User: The target is Transcription and mRNA export factor SUS1 from Neocallimastigaceae, in a sequence that may be only one domain of it. The binder is a nanobody, and both chains are numbered straight through from their first residue.
Target sequence: MEAEDVLTKEEMRTVINQRLVDSGEKQRLINLARTRLNECGWKEEVKKMCKEIIQTRGVEYVKIEDLMKELTPKATSLVPENIKTEILQKISDSLQDQAQ
Starting binder sequence: QVQLVESGGGLVQAGGSLRLSCAASRRTSSLVSMAWFRQAPGKEREFVAKILWPVDSTTYGDSVKGRFTISRDKGKNTVYLQMDSLKPEDTAVYYCAAAQSPNLRSSDPVKVYWGQGTQVTVSS

Folding the sequences together gives this model.
Amino acid sequence: MEAEDVLTKEEMRTVINQRLVDSGEKQRLINLARTRLNECGWKEEVKKMCKEIIQTRGVEYVKIEDLMKELTPKATSLVPENIKTEILQKISDSLQDQAQ
Amino acid sequence: QVQLVESGGGLVQAGGSLRLSCAASRRTSSLVSMAWFRQAPGKEREFVAKILWPVDSTTYGDSVKGRFTISRDKGKNTVYLQMDSLKPEDTAVYYCAAAQSPNLRSSDPVKVYWGQGTQVTVSS
């Protein structure tokens, strides 16, 4: 019995991404996510954290890669689960519509 | 659903202190922020303090900066408001709020939950 036709996680991501790009849904979902994150205050809080790090350490002593390494997990933790769920549901709906 | 129960309100003399507590029932890892608001008779509800749960970032209203401190108990979904140097102008019903977003504004799909409030009265 050879390995089955089940896609790896990376292969599945590639297929899903290509379908979203081909349908034009990817850009729509990016715009939706941006809108939702702005509405919930995420962007302002990330800007505040960035400003505080720079002010505390001094502009001349902050390297961009160190800033991004520190900010990314914090910013990710502030994304509301409801927004993630909304985006995932719309991805699922888009893929179902393409299959039919 | 999240239910919020405030406690610790009461009567105190000017210059005194109180500590409010707000416990969230059935905590939830989906909460991002908890905050205190207050409303005095005849006035609009006023922002007092906010804490962002995942990063412990705090924000205060201008009228309470330096006198009030918001904090939380890790692992118990409980937030506190330490109120020092109280003034008669701090007299209000204090409300706890919690949200799945940083800014405590209800918008689909983000929800905001409110407690019933606790009375704080500061006598001169």
């Amino acid at each position: 019995m050879e390995a089955e036709d089940v896609l790896t996680k990376e292969e599945m991501r590639t297929v899903i991404n290509q379908r979203l790009v081909d349908s034009g849904e990817k850009q729509r979902l990016i715009n939706l996510a941006r809108t939702r994150l702005n509405e919930c205050g995420w962007k302002e809080e990330v800007k505040k954290m960035c400003k505080e790090i720079i002010q505390t350490r001094g502009v001349e002593y902050v390297k961009i890669e160190d800033l991004m390494k520190e900010l990314t997990p914090k910013a990710t933790s502030l994304v509301p689960e409801n927004i993630k769920t909304e985006i995932l549901q719309k991805i699922s709906d888009s893929l179902q519509d393409q299959a039919q | 659903q999240v239910q919020l129960v405030e406690s610790g309100g009461g009567l105190v003399q000017a210059g005194g202190s109180l500590r409010l507590s707000c416990a969230a029932s059935r905590r939830t890892s989906s909460l991002v922020s908890m905050a205190w608001f207050r409303q005095a008779p005849g006035k609009e509800r006023e922002f007092v303090a906010k804490i962002l749960w995942p990063v412990d970032s705090t924000t205060y209203g201008d009228s309470v900066k330096g006198r009030f401190t918001i904090s939380r108990d890790k692992g118990k979904n409980t937030v506190y408001l330490q109120m020092d140097s109280l003034k008669p102008e701090d007299t209000a019903v204090y409300y706890c709020a919690a949200a799945q977003s940083p800014n405590l504004r209800s918008s689909d799909p983000v929800k905001v939950y409110w407690g019933q409030g606790t009375q704080v009265t500061v006598s001169s």
Every structure and every binding outcome discussed here comes from a structure prediction model, not from an experiment. The starting binder is the first parent. What happens with p.Pro102Glu, in the CDR3 loop?

Expert: This mutant is a far poorer predicted binder than the parent, so the starting sequence stays. In the parent, the binder's Pro102 rests against the target's Cys40, Gly41 and Glu45, where a helix gives way to a loop. With Glu102, the model no longer settles on a convincing placement. A likely reason is charge: the edit swaps a compact, nonpolar side chain for a negative one close to the target's own negative Glu45.

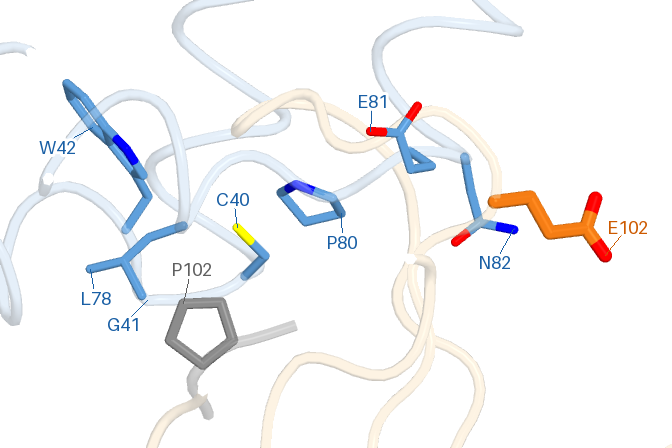
p.Pro102Glu laid onto the parent's pose, with the old side chain in gray, the new one in orange and target residues including Cys40, Gly41 and Trp42 in blue. Dashes in these pictures mark polar contacts in a single prediction; only those that persist from model to model count as bonds in the text.

User: Next, p.Val32Leu in CDR1, on the same parent. Does one more carbon matter?

Expert: The calculation rates it about level with the parent, and the edit is not carried forward. Val32 of the binder sits against the target's Leu78. Leu32 keeps that contact and also reaches Pro80. Elsewhere, the binder's Gln100 loses its hydrogen bond to Asn82, and Ser101 loses its contact with Cys40. Both side chains are nonpolar and suit a greasy patch, which probably explains why the exchange is tolerated.

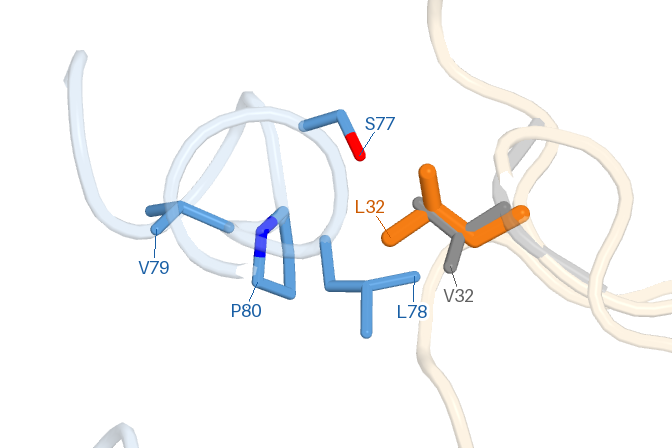
p.Val32Leu beside the target's Leu78 and Pro80.

User: Now two CDR3 edits together, p.Gln100Glu/p.Pro109Asn. What does the pair do?

Expert: The double mutant is a better predicted binder and becomes the new parent, so Glu100 and Asn109 are carried forward. Before the change, the binder's Gln100 both hydrogen-bonds to and packs against the target's Asn82, and Pro109 leans on the same residue. Afterwards, Glu100 makes only slight contact with Pro80, while the backbone of Asn109 hydrogen-bonds to Asn82. Val55, in CDR2, also gains contact with Leu78. The new backbone bond may help, since proline has no backbone N–H to offer, but the two edits arrive together and their shares can't be separated here.

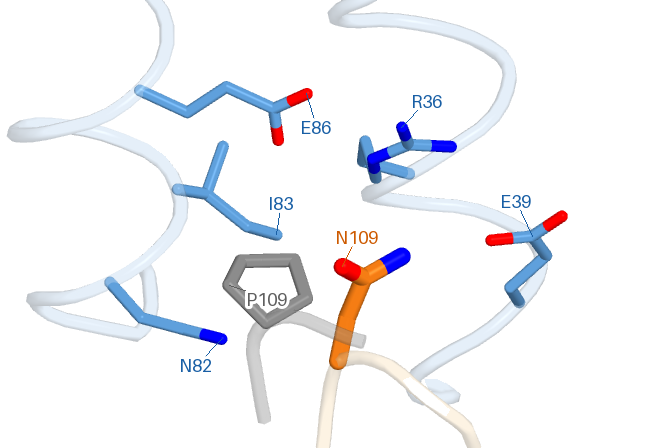
p.Pro109Asn, one of the two edits in this mutant, near the target's Asn82 and Glu86.

User: On that parent, p.Pro102Phe/p.Asn103Met changes two neighbors in CDR3. How does it fare?

Expert: It is strongly disfavored by the calculation, and the parent stands. Pro102 now touches the target's Cys40, Gly41 and Trp42. Next to it, the side chain of Asn103 hydrogen-bonds to the backbone of Glu39 and Cys40, while its own backbone bonds with that of Cys40. In the mutant, no reliable arrangement of the two proteins emerges. Phe is far bulkier than Pro, and Met cannot replace the hydrogen bonds of the Asn side chain. Either change could be to blame, and this mutant doesn't say which.

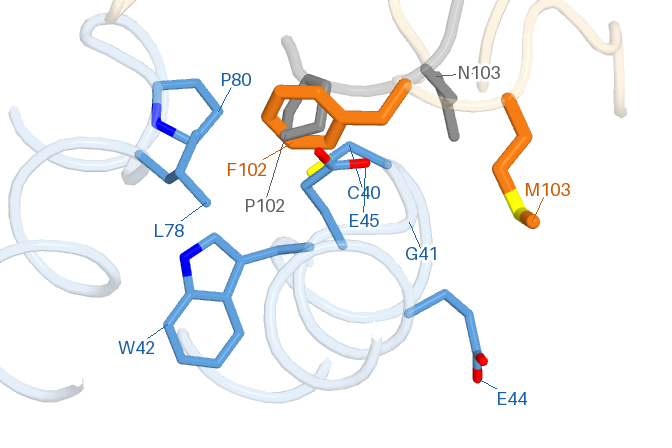
p.Pro102Phe/p.Asn103Met near the target's Cys40, Gly41 and Trp42.

User: What about shrinking the proline instead, in p.Thr58Val/p.Pro102Ala? One edit is in CDR2, the other in CDR3.

Expert: This one is also expected to be a far weaker binder, so neither edit is kept. The bond from residue 58 to the target's Lys48 is made by the binder's backbone, and it survives the change to Val. At 102, the contacts with Cys40, Gly41 and Trp42 give way to packing on Glu45 and a backbone bond with Cys40. Asn109 gains a hydrogen bond to Glu86, but Val55 lets go of Leu78. The smaller nonpolar surface of Ala may be part of the problem, though with two edits at once that remains a suspicion.

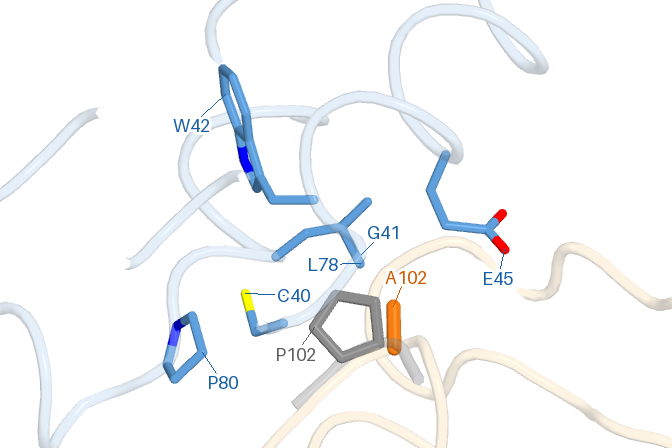
p.Pro102Ala, one of the two edits in this mutant, near the target's Cys40, Trp42 and Glu45.

User: Consider p.Asn109Leu, which puts a greasy side chain at a position changed earlier. Is it an improvement?

Expert: It makes essentially no predicted difference, and the parent keeps Asn109. The backbone hydrogen bond to the target's Asn82 is there with either residue. Leu109 adds packing against Arg36, and Glu100 picks up a hydrogen bond to Asn82, while Ser30 loses Glu81 and Val55 loses Leu78. Because the backbone makes the main contact, the side chain is probably free to vary between these two.

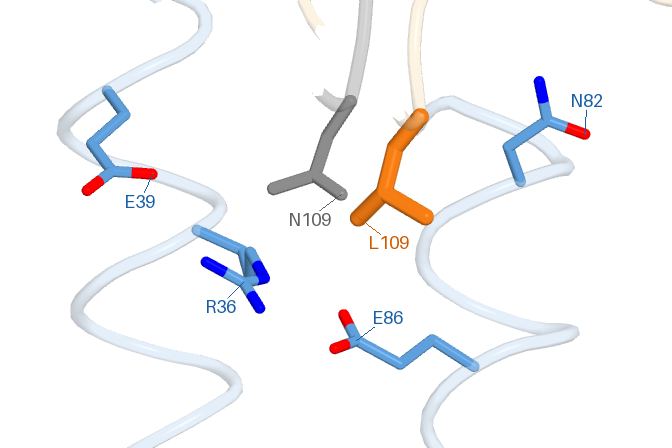
p.Asn109Leu near the target's Arg36 and Asn82.

User: p.Pro102Glu comes up again, this time on the parent that carries Glu100 and Asn109. Does the new background change the answer?

Expert: No, the mutant is again a much poorer predicted binder, and the parent is unchanged. Pro102 starts from contacts with the target's Cys40, Gly41 and Trp42, and with Glu102 the model once more fails to find a dependable pose. The same inference holds: a negative charge is a poor replacement for a nonpolar side chain here, with Glu45 close by.

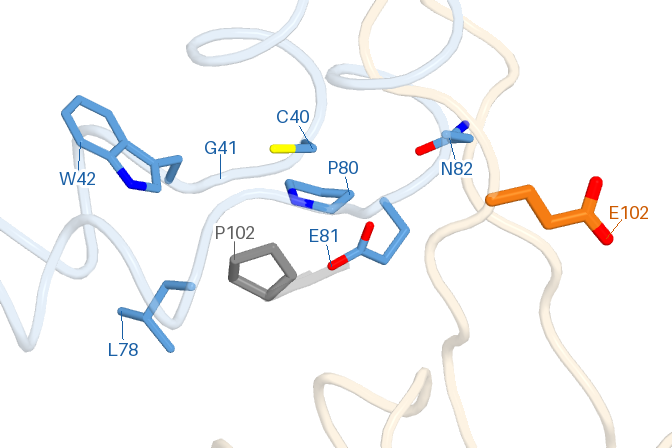
p.Pro102Glu laid onto the pose of the parent carrying Glu100 and Asn109, near the target's Cys40, Gly41 and Trp42.

User: In CDR2, p.Lys50Arg keeps the positive charge. Is it a safe swap?

Expert: Not by this prediction: the mutant is expected to be a weaker binder, and Lys50 stays. Both side chains form a salt bridge with the target's Glu45. Arg50, however, also comes close to the target's Lys48, and Val55 loses its contact with Leu78. Repulsion between the two positive charges is a plausible cost, one that the retained salt bridge does not seem to cover.

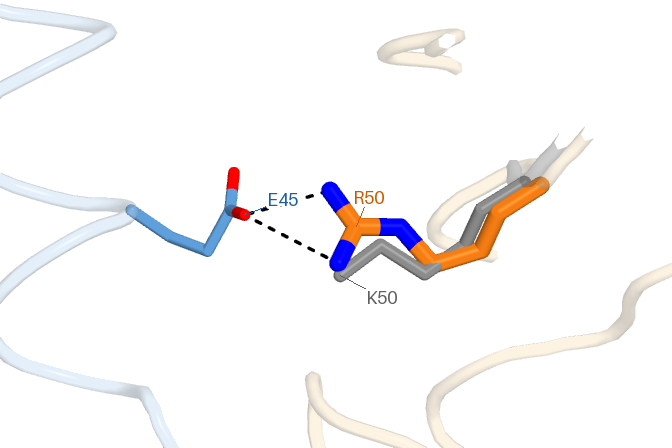
p.Lys50Arg facing the target's Glu45.

User: Back in CDR1, what does p.Val32Asp do?

Expert: The calculation disfavors it heavily, so the parent keeps Val32. In this parent, Val32 only grazes the target's Leu78, yet with Asp32 the predicted complex loses its definition altogether. Leu was tolerated at this position and Asp is not, which fits a simple reading: the spot beside Leu78 accepts nonpolar side chains and has no good partner for a buried negative charge.

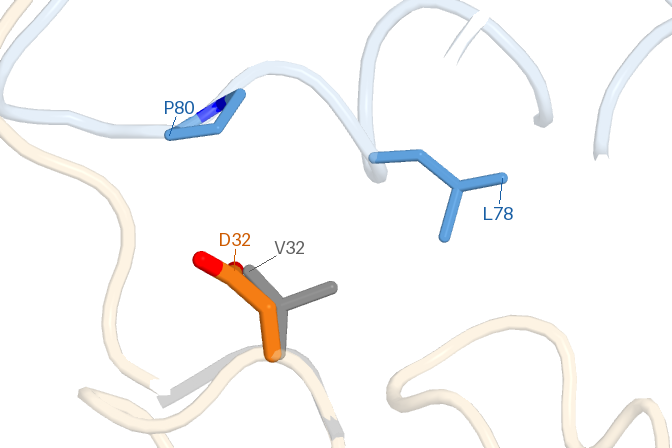
p.Val32Asp laid onto the parent's pose, near the target's Leu78 and Pro80.

User: p.Trp53Leu replaces a large aromatic residue in CDR2. What is the outcome?

Expert: This mutant is favored by the calculation. It becomes the new parent, which now carries Leu53 along with Glu100 and Asn109. The contacts offer no explanation. Neither Trp53 nor Leu53 has a lasting contact with the target, and the one listed change is a loss, with Val55 no longer packing on Leu78. The edit stands alone, so the predicted gain belongs to it, but its cause is open.

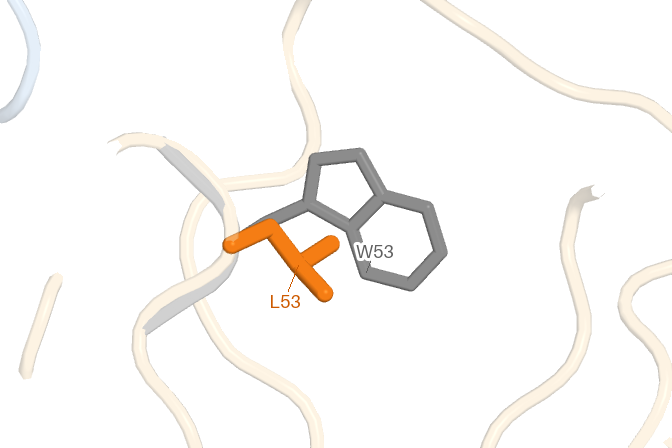
p.Trp53Leu, with no target residue close enough to be drawn.

User: Does p.Asn109Leu behave differently now that Leu53 is in place?

Expert: It still comes out level with the parent, and Asn109 is retained. As before, the residue's backbone bonds to the target's Asn82 whichever side chain is present. Leu109 again packs on Arg36, and Glu100 again gains a hydrogen bond to Asn82. Those additions bring no predicted advantage, in keeping with the idea that the backbone matters most at this position.

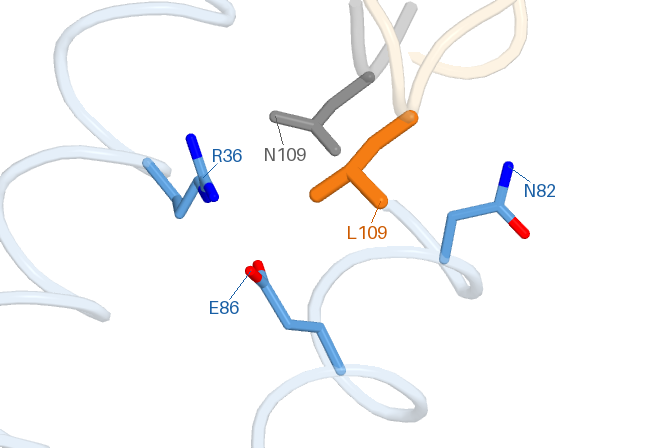
p.Asn109Leu on the parent carrying Leu53, near the target's Arg36, Asn82 and Glu86.

User: p.Arg105Thr removes a positive charge from CDR3. Is that charge needed?

Expert: Apparently not, since the mutant is predicted to bind about as well as the parent; the edit is not adopted. Arg105 has only a fleeting touch on the target's Glu39, despite their opposite charges, and Thr105 has no steady contact at all. Meanwhile Asn109 gains a hydrogen bond to Glu39. With so little contact to lose, a neutral result is unsurprising.

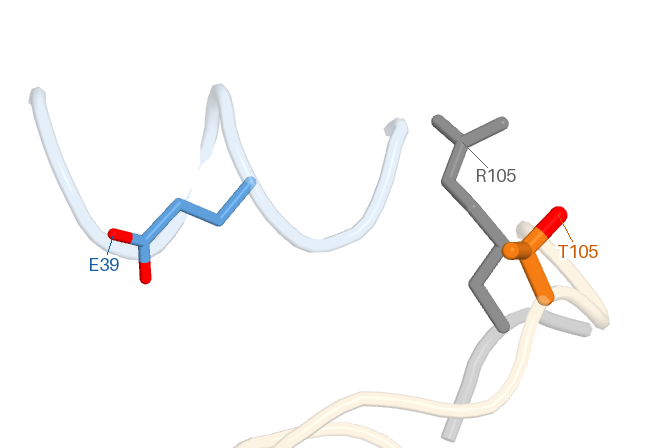
p.Arg105Thr near the target's Glu39.

User: Then p.Ser101Asn, also in CDR3. Both residues are polar, so how much changes?

Expert: A great deal: this is a far poorer predicted binder, and Ser101 stays. Ser101 makes only glancing contact with the target's Cys40 and Pro80, but with Asn101 the model cannot place the binder with any confidence. Asn is the larger of the two, so crowding near this loop is a reasonable guess. The parent's light contacts don't by themselves account for so large a drop.

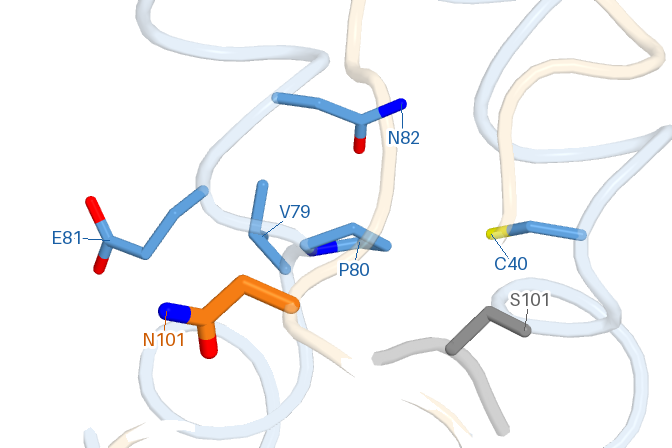
p.Ser101Asn laid onto the parent's pose, near the target's Cys40, Pro80 and Asn82.

User: Could a second edit rescue it, as in p.Ser101Asn/p.Asn109Leu?

Expert: The prediction says no: the pair is still expected to be a much weaker binder, and the parent is kept. This time the binder is modelled on a different part of the target. Asn101 hydrogen-bonds to Arg19 and to the backbone of Leu95, and Leu109 packs on Met12. On its own, the Leu edit is neutral and the Asn edit is strongly unfavorable, so the loss most likely traces to Asn101. New hydrogen bonds don't guarantee a better predicted complex.

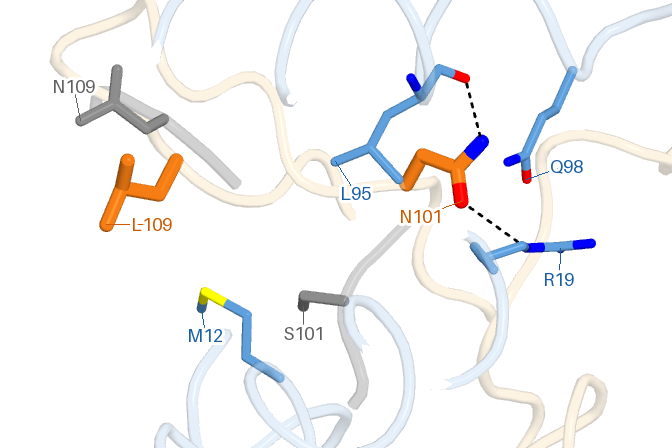
p.Ser101Asn/p.Asn109Leu in its shifted pose, with the old binder laid onto it, near the target's Met12, Arg19 and Leu95.

User: p.Ser33Ala/p.Pro54Lys joins a CDR1 edit to a CDR2 edit. What does the calculation give?

Expert: It gives a poorer predicted binder, and the parent keeps both original residues. Residue 33 has no steady target contact before or after. Pro54 packs on the target's Ser77 and Leu78, whereas Lys54 keeps only Ser77. Three contacts appear elsewhere: Val55 with Leu78, Glu100 with Asn82, and Ser101 with Cys40. They do not offset the loss. A charged side chain is a weaker match for Leu78 than a nonpolar one, which makes Lys54 the likelier culprit, but neither edit is tested alone.

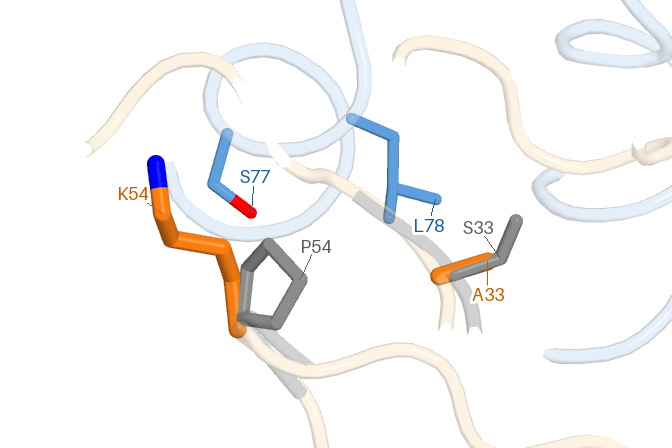
p.Ser33Ala/p.Pro54Lys near the target's Ser77 and Leu78.

User: What if the two leucine edits are combined, as p.Val32Leu/p.Asn109Leu?

Expert: The pair makes no real predicted difference, so the parent is unchanged. Leu32 packs on the target's Leu78 and adds Pro80. Leu109 keeps the backbone bond to Asn82 and spreads over Arg36, Asn82, Ile83 and Glu86. That is more nonpolar contact without a predicted benefit, matching the neutral result of each edit in its earlier tests.

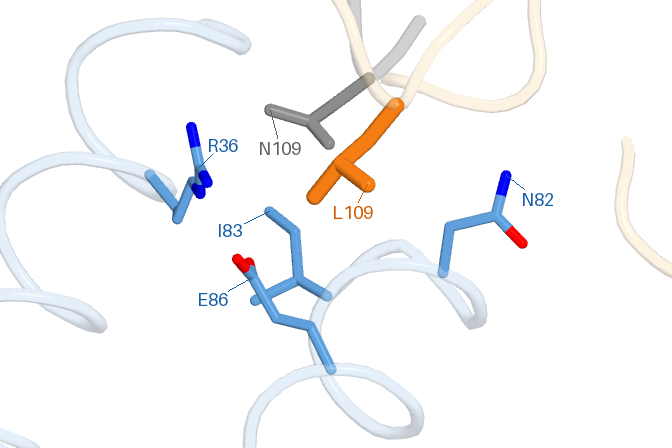
p.Asn109Leu, one of the two edits in this mutant, near the target's Arg36, Asn82, Ile83 and Glu86.

User: p.Asn103Met now appears without a change at 102. How does it do?

Expert: It is expected to be a weaker binder than the parent, and Asn103 remains. Met103 still packs on the target's Cys40 and Gly41, and the backbone bond with Cys40 holds. What disappears are the side chain's hydrogen bonds to the backbone of Glu39 and Cys40, which Met cannot make. That loss is the simplest explanation, and a new bond from Asn109 to Glu39 doesn't make up for it.

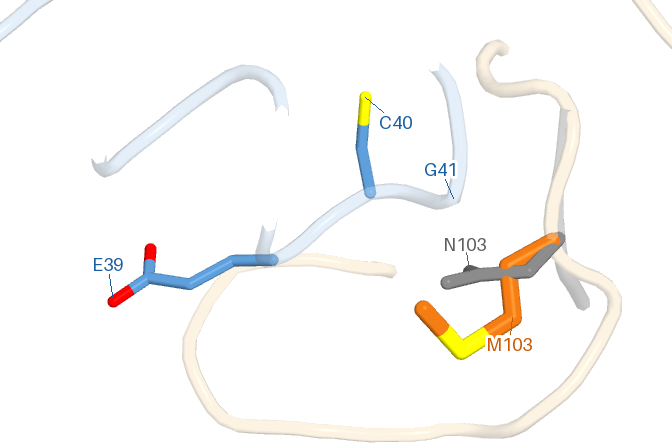
p.Asn103Met near the target's Glu39, Cys40 and Gly41.

User: p.Ser30Arg in CDR1 brings a positive charge towards the target's Glu81. Does it pay off?

Expert: It does not; the predicted binding is about the same, and Ser30 is kept. Both side chains pack on Glu81. The charges are opposite, yet the model shows no salt bridge, which may be why the longer, charged side chain earns nothing.

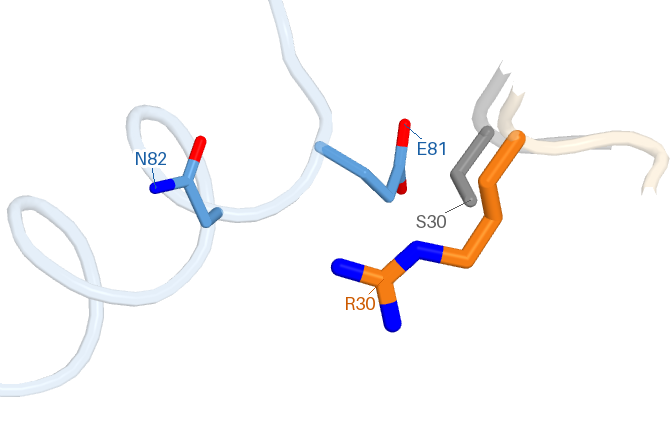
p.Ser30Arg near the target's Glu81 and Asn82.

User: And p.Glu100Val, at one of the positions changed earlier in CDR3?

Expert: It is a far poorer predicted binder, and the parent holds. Glu100 itself barely meets the target's Pro80, but with Val100 no trustworthy pose is found. The contacts don't explain a drop of this size. Gln and Glu both gave defined complexes here, so a polar side chain may be what the position needs.

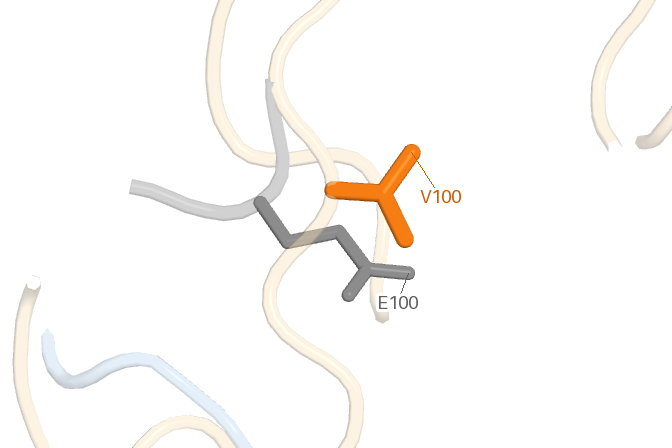
p.Glu100Val laid onto the parent's pose, with no target residue close enough to be drawn.

User: Which design is the overall best, then, and what does this target want from a binder?

Expert: The best is the parent carrying p.Trp53Leu/p.Gln100Glu/p.Pro109Asn, a far better predicted binder than the starting design, though its modelled interface is only moderately confident.
Final binder sequence: QVQLVESGGGLVQAGGSLRLSCAASRRTSSLVSMAWFRQAPGKEREFVAKILLPVDSTTYGDSVKGRFTISRDKGKNTVYLQMDSLKPEDTAVYYCAAAESPNLRSSDNVKVYWGQGTQVTVSS

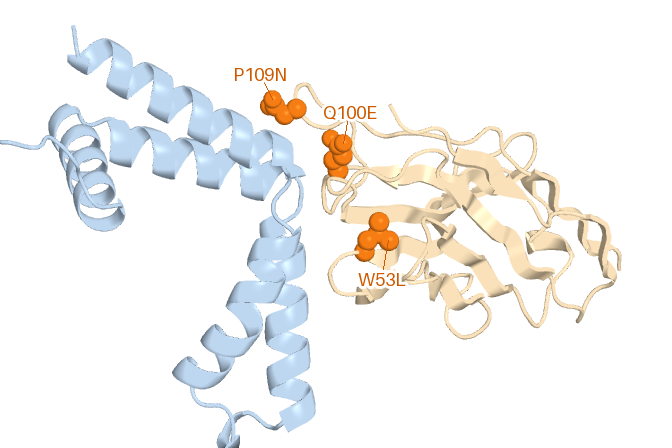
The whole final complex, with the target in pale blue, the binder in pale orange and the side chains changed from the start as orange spheres.

The predictions favor a compact, nonpolar residue at the center of CDR3. Pro102 fills that role against the target's Cys40, Gly41 and Trp42. Glu fails there in both backgrounds; Phe and Ala also fail, but only alongside other edits. Beside it, Asn103 is worth keeping for a side chain that can hydrogen-bond to the target's backbone at Glu39 and Cys40. Ser101 should stay small, as Asn is strongly disfavored, and position 100 appears to want a polar side chain rather than Val.

In CDR2, Lys50 pairs with the target's Glu45, and Arg is a poorer substitute, perhaps because it crowds Lys48. Pro54 suits Ser77 and Leu78 better than Lys seems to, with the doubt that Ser33 changed at the same time. Leu53 is preferred to Trp for reasons the contacts don't reveal. In CDR1, position 32 should be nonpolar: Val and Leu serve equally well beside Leu78, and Asp does not.

Other positions are more forgiving. Residue 109 holds the target's Asn82 through its backbone, so Asn and Leu perform alike, while Ser30 and Arg105 can change to Arg and Thr with little predicted effect. Above all, the calculations advise against placing negative charge at 102 or 32, and against counting on extra contacts alone to improve binding.